# Interface replacements in a minibinder designed against ureidoglycolate lyase

The starting design is a 92-residue minibinder that sits with helices 2 and 3 against strands and loops of ureidoglycolate lyase from Alphaproteobacteria. All structures and changes in binding described here come from computation, not measurement.

Target sequence: MKRLKIEPIEAEAFAPFGQLLPRLPPGAGRQELIEELQNDRASARPRLSIATTEPKALPLTAVKMERHVHSSQAFAPLDCAGYLVMVAPHGENGGPELEKIRAFHVPGDTGINYKAATWHHPLTPLERIGRFAILTFVDGTSGDEEWADLPEPVLIEE

Starting design: QLDELLDRLADILENGNFKTSDAYNLLQEIYFAAEETEEKNMSPDEIEELYKLFFNAFNAVFDAEFGEDADESEVVSSMEAVIDFFRRLRRQ

The two are predicted to dock like this:
Amino acid sequence: MKRLKIEPIEAEAFAPFGQLLPRLPPGAGRQELIEELQNDRASARPRLSIATTEPKALPLTAVKMERHVHSSQAFAPLDCAGYLVMVAPHGENGGPELEKIRAFHVPGDTGINYKAATWHHPLTPLERIGRFAILTFVDGTSGDEEWADLPEPVLIEE
Amino acid sequence: QLDELLDRLADILENGNFKTSDAYNLLQEIYFAAEETEEKNMSPDEIEELYKLFFNAFNAVFDAEFGEDADESEVVSSMEAVIDFFRRLRRQ
């Protein structure tokens, strides 16, 4: 079993996978995502949804990752103490690269946007129930979501 | 103690009214205990079998916690296979 220590998220470390959506101070304007939202299929429509998700505790054993090949996926916390983000670059066969998996702790006032095709772990609030607004682009086909097994279990720990 | 953790897992599986998250946490504890104490005393073939059984059990419980189609019978059977492995090992 591969062991992976959770680390605080930082924009530079996350940049290969997507963008942070930080809490902006009053008067700072707005962060625009016009160029970062991706919808690669003419048949796909925007899907804005609200998720209420039970928390998980660390250590957590991950055995699969998912991706949305044709869509970015944005998560904006509505009420959250913090959450786990586990991501991987593409390996030689297009699956998640085990040796380069990263696990981040994301503060509850910070959102993320995954680039299209980013391998990631399902939404996982920590400490308490999390509520998120989620924006993806979907057409209701099997092209909306893809799963891959990890070559071995990954234990995510504090 | 590995034997105590295996007994706790068997008990919750037998009762049939268990939270998948409790079985998940017990499976993680069993994996840690086995890694620390039992691998030294196992053949390469036994180690390979054990890891296949753990992988199958973790896959079943992951699908139940995060997947679209939960299959509680697969969670039970895959975790029972882990328990049965250690029962066979103990009888040698």

On binder helix 2, Y24 and Q28 hydrogen-bond to target T61, while Y31, F32 and E35 meet the target's N-terminal region. On helix 3, F55, F58, F62 and F66 form an aromatic face, flanked by salt bridges from D63 to target K64 and from E65 to target K56. Each candidate is built from the current lead and compared with it.

## The aromatic face and its adjoining loop

The F62->S candidate is predicted to be a weaker binder than the starting design. Binder F62 rests against target V63, K64, H121, P122 and W147, a broad surface that a small polar serine probably cannot cover. The candidate has no reliably modelled pose.

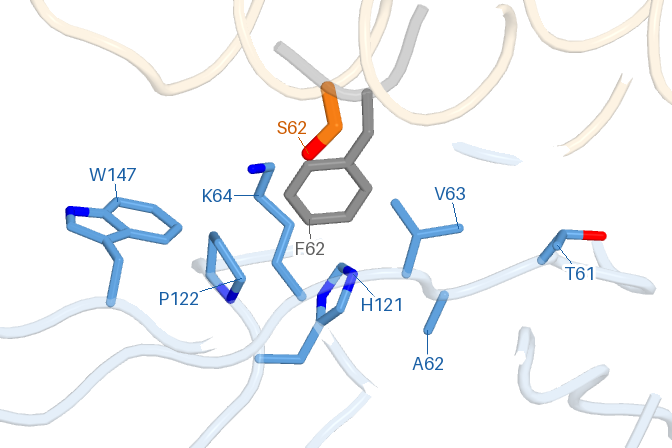
Binder F62->S near target V63, K64, H121, P122 and W147, with the old side chain gray, the new one orange and target residues blue. Only one of the repeated predictions is pictured each time, with dashes for its possible hydrogen bonds; the description keeps to bonds found in a majority of the models.

In the calculations, F58->Y + E65->L is a loss for binding. Binder F58 lies against target M1, T61 and V63, where an added hydroxyl may be hard to accommodate, and leucine cannot keep the E65 salt bridge to target K56. The new pose is uncertain, and either replacement could be responsible.

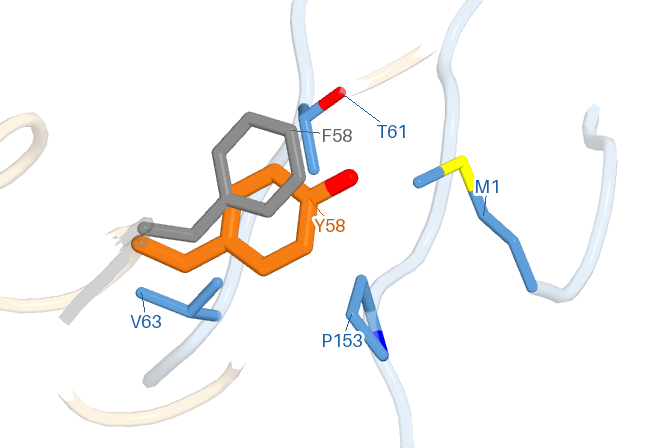
Binder F58->Y near target M1, T61, V63 and P153.

F32->A is expected to weaken binding. Binder F32 contacts target R3 and L155, and the alanine candidate cannot be placed with confidence. A lone methyl group plausibly offers too little nonpolar surface here.

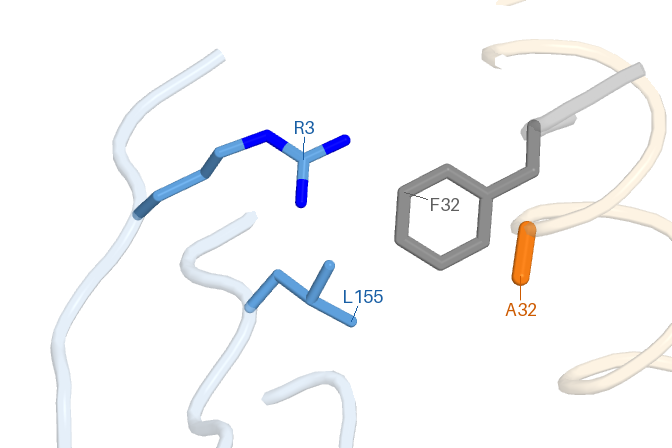
Binder F32->A beside target R3 and L155.

Built from the starting design, the F66->Y candidate is computed to bind more weakly. Binder F66 nestles against target K56, H121 and P122. Tyrosine keeps the ring but adds a hydroxyl that may lack room or a hydrogen-bond partner, although there is no dependable pose to confirm this.

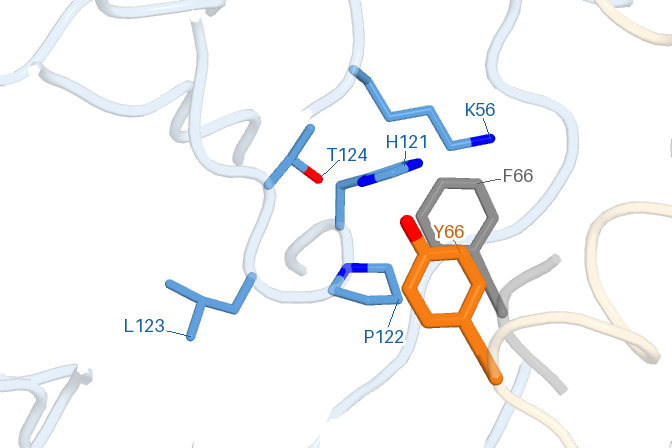
Binder F66->Y near target K56, H121 and P122.

F66->N amounts to a predicted loss for binding. Asparagine puts a short polar amide where the ring met target K56, H121 and P122, presumably giving up nonpolar packing. Its own contacts remain unresolved.

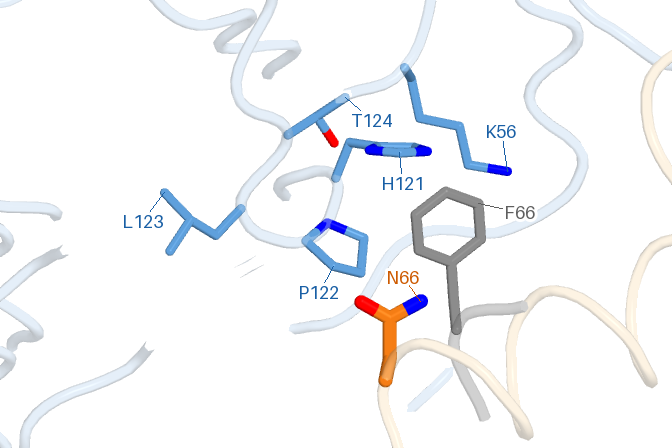
Binder F66->N near target K56, H121 and P122.

G67->R is expected to improve binding. Binder G67, in the loop after helix 3, has no persistent target contact, whereas arginine lies against target W147. Arginine often packs well on indole rings, which appears to outweigh the like charge of nearby target K64. Elsewhere, binder N59 gains contact with target V63, and binder F32 trades target R3 for P59. This candidate becomes the current lead.

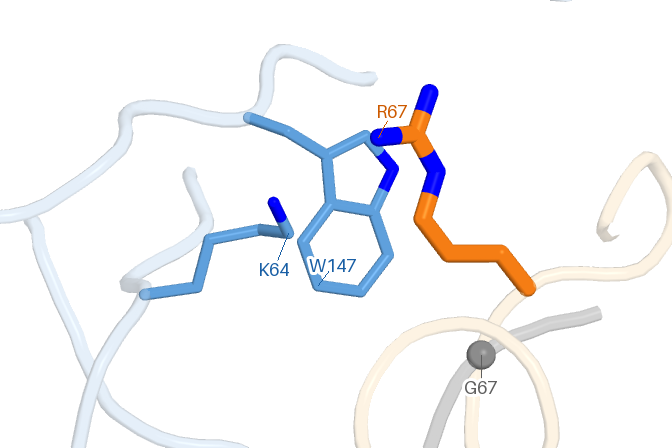
Binder G67->R beside target K64 and W147.

The E36->D + F66->Y candidate is predicted to be a far weaker binder than the current lead. Binder E36, on helix 2, has no steady partner in this lead, while F66 touches target P122. No reliable pose emerges. The earlier tyrosine result points toward position 66, but the shorter acid at 36 may contribute.

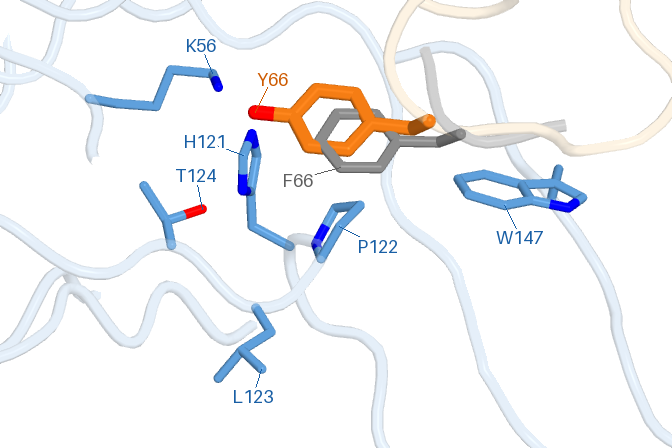
Binder F66->Y near target H121, P122 and W147.

## Helix 2 and the charged flanks

As modelled, Q28->S + F66->W is a loss for binding. Binder Q28 hydrogen-bonds to target T61 and the backbone of P59, whereas serine only grazes that stretch. Tryptophan does pack against target K56, H121 and P122, and binder K19 gains a salt bridge to target E54. The missing hydrogen bonds may explain the loss, but the larger ring cannot be excluded.

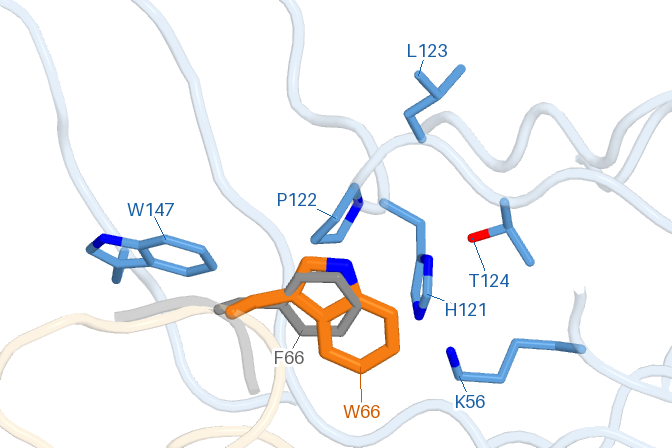
Binder F66->W near target K56, H121 and P122.

T20->V + F32->V is expected to improve binding greatly. Binder position 20, on helix 2, has no lasting target contact before or after. At 32, a ring lying on target P59 and L155 gives way to a valine that just brushes P59. Binder K19 pairs with target E54, binder Y24 reaches target K56, and binder Q28 exchanges its hydrogen bond to target P59 for packing. A smaller side chain may let the helix settle differently, although neither replacement is isolated. Both are carried forward.

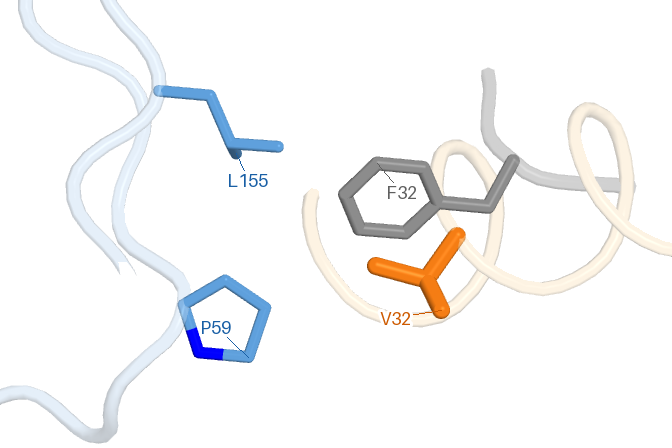
Binder F32->V beside target P59 and L155.

Made from this new lead, the D63->R + E65->K candidate is computed to be much the weaker binder. Binder D63 and E65 form salt bridges with target K64 and K56, respectively. Reversing both charges likely turns attraction into repulsion, and the candidate finds no well-defined placement.

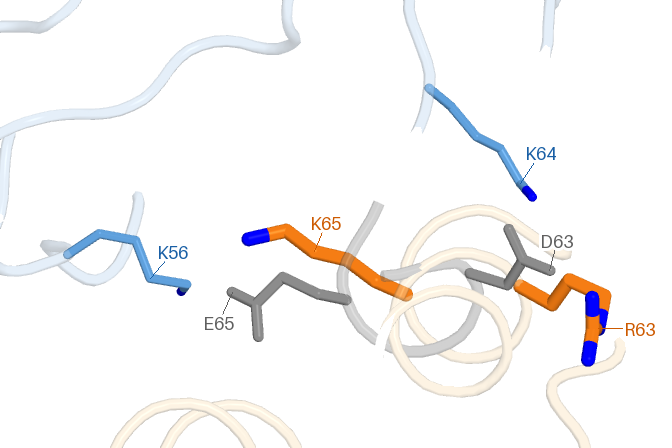
Binder D63->R + E65->K near target K56 and K64, with the candidate laid onto the earlier design's pose.

By prediction, V32->F + R67->W is a large loss for binding. The binder adopts a different pose: position 32 moves from target P59 to R47, V138 and G140, and position 67 leaves target W147 for a patch including K56, L60, T61 and H121. Since F32 is compatible with the original pose in earlier leads, tryptophan is the likelier cause, though it is not tested alone.

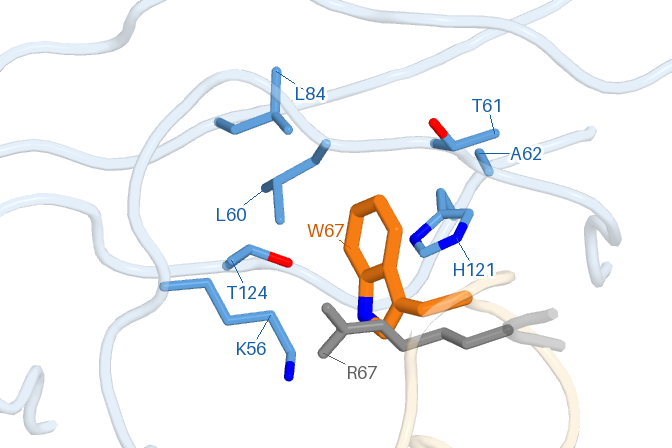
Binder R67->W near target K56, L60, T61 and H121, with the old binder laid onto the new pose.

Q28->S + E72->R is expected to strengthen binding. In this setting serine keeps the hydrogen bonds to the backbone and side chain of target T61, along with packing against P59. Binder N25 gains contact with target A57 and a hydrogen bond to the P59 backbone, while binder Y24 shifts its packing from target K56 to T61. The salt bridge from binder K19 to target E54 disappears. The short serine may let helix 2 approach more closely. Position 72, on helix 4, has no steady target contact either way, but its charge reversal could act at a distance. Both replacements enter the current lead.

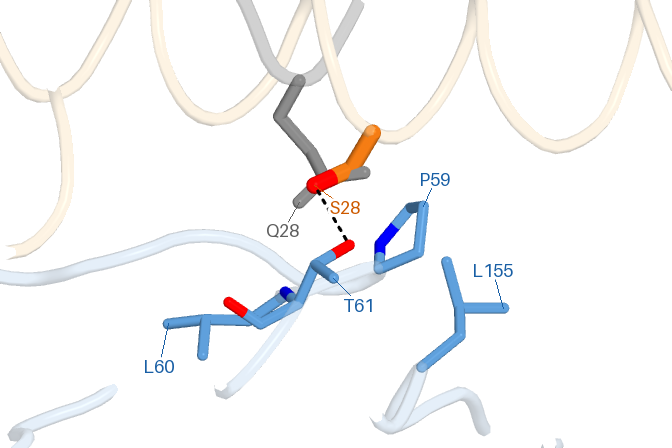
Binder Q28->S near target P59, L60 and T61.

## Packing and hydrogen bonds across helices 2 and 3

The F55->S candidate is predicted to bind more weakly than the current lead. Binder F55 covers target V63 and P153, and serine keeps neither contact, suggesting that this nonpolar patch needs a larger hydrophobic partner. Binder Y24, N25 and E35 also lose contacts, so the effect extends to helix 2.

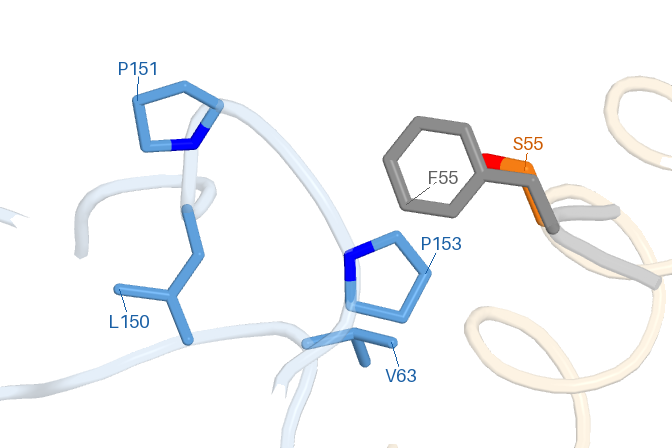
Binder F55->S near target V63, L150, P151 and P153.

In this background, F66->N registers as a large computed loss for binding. The ring again lies against target K56, H121 and P122, and with asparagine the pose is again uncertain. The replacements adopted elsewhere apparently do not make this packing dispensable.

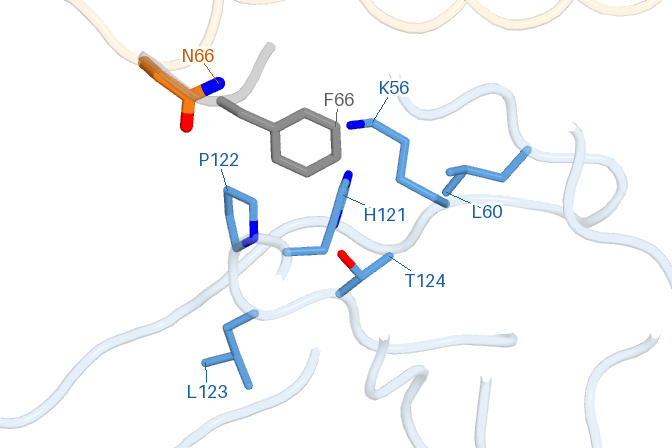
Binder F66->N near target K56, L60, H121 and P122.

Y24->P + F55->D is expected to weaken binding severely. Proline loses the packing and hydrogen bond that binder Y24 makes with target T61, and it may distort helix 2. Aspartate leaves target V63 and scarcely reaches P153, bringing a charge toward a nonpolar patch. Binder Y31 and E35 lose contacts too, while N25 and F58 gain some. Either replacement could account for much of the loss.

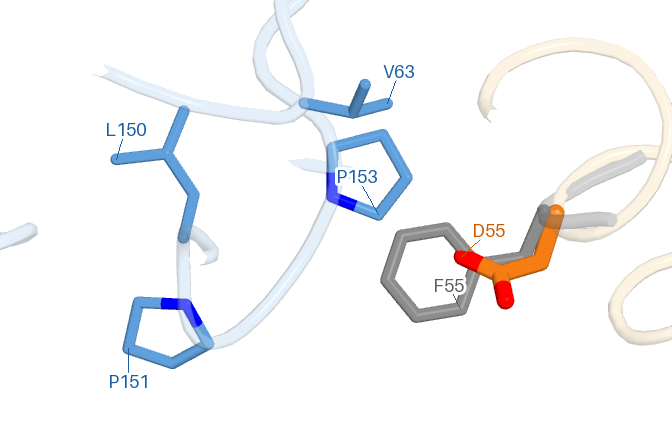
Binder F55->D near target V63 and P153.

Relative to the current lead, the Y31->H candidate is modelled as a far weaker binder. Binder Y31 spans target M1, T61 and P153, whereas histidine touches only M1. Binder Y24 and N25 also lose contacts, although K19 regains its salt bridge to target E54. The smaller, more polar ring seems unable to bridge these separate target segments.

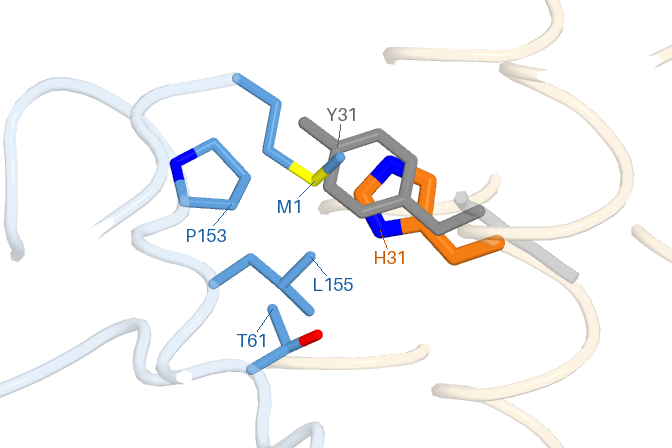
Binder Y31->H near target M1, T61 and P153.

The calculations mark F58->V + F66->L as a large loss for binding. Binder F58 rests on target T61, and F66 on target K56, H121 and P122. Both replacements are hydrophobic, yet no trustworthy pose results, which suggests that ring size or shape matters at one or both positions.

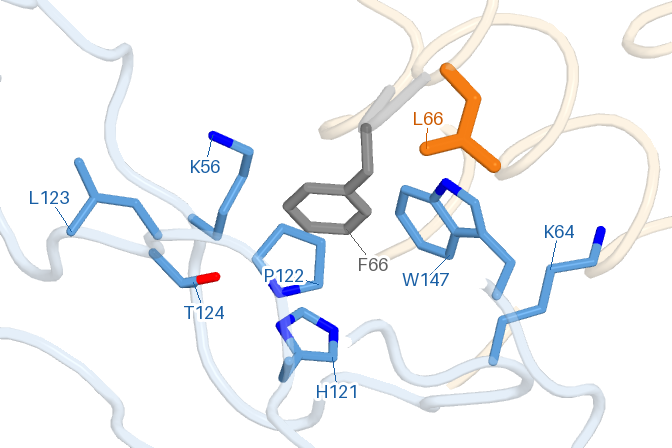
Binder F66->L near target K56, H121 and P122, with the candidate laid onto the earlier design's pose.

S28->N is expected to leave binding about as it is. Asparagine preserves the hydrogen bonds to target T61 and the contact with P59, and it adds L60. Binder F55 gains target P151, while binder Y24 and N25 give up contacts, so the changes may roughly cancel. The current lead keeps serine.

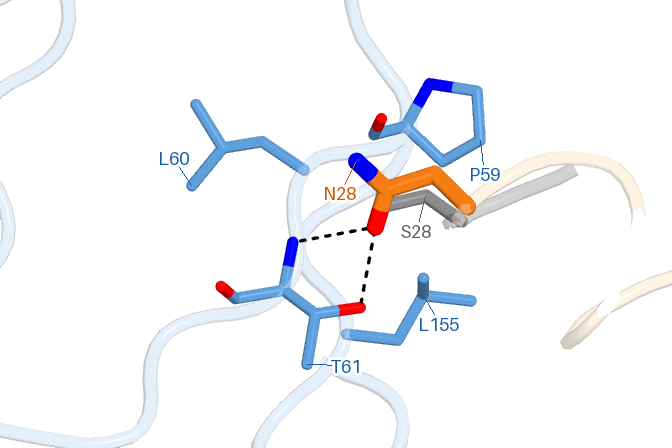
Binder S28->N near target P59, L60 and T61.

## The interface as a whole

The best design carries T20->V + Q28->S + F32->V + G67->R + E72->R. It is predicted to bind far better than the starting design, and its interface is modelled with confidence.

Final design: QLDELLDRLADILENGNFKVSDAYNLLSEIYVAAEETEEKNMSPDEIEELYKLFFNAFNAVFDAEFREDADRSEVVSSMEAVIDFFRRLRRQ

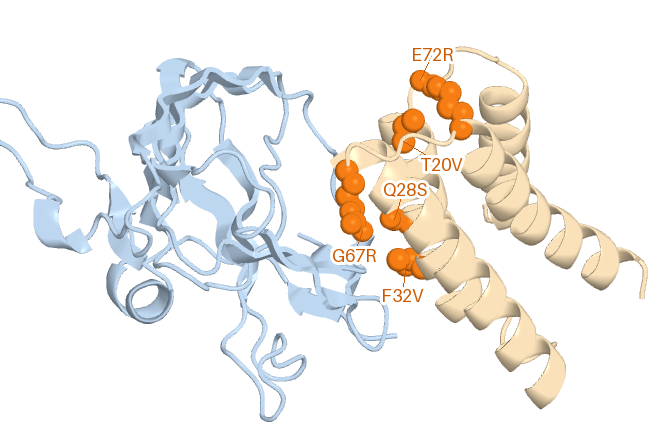
The whole final complex, with the target pale blue, the binder pale orange and side chains that differ from the start as orange spheres.

The predictions favor an aromatic face on binder helix 3: F55 over target V63 and P153, F62 among target V63, H121, P122 and W147, and F66 against target K56, H121 and P122. Every candidate that replaces one of these rings fares worse, even with tyrosine at 66. Keeping binder F58, and the acids at 63 and 65 opposite the target lysines, is also favored, though on the evidence of paired replacements only. In the adjoining loop, arginine at 67 is preferred to glycine and adds packing on target W147.

On binder helix 2, the predictions favor tyrosine at 31, probably tyrosine at 24, and a short polar residue at 28, either serine or asparagine, that hydrogen-bonds to target T61. Position 32 need not be aromatic: valine does well in combination with V20, whereas alanine does poorly in the starting design. The changes to avoid are small or polar residues in place of the helix 3 rings, positive charges at 63 and 65 and, more tentatively, proline within helix 2 and tryptophan at 67.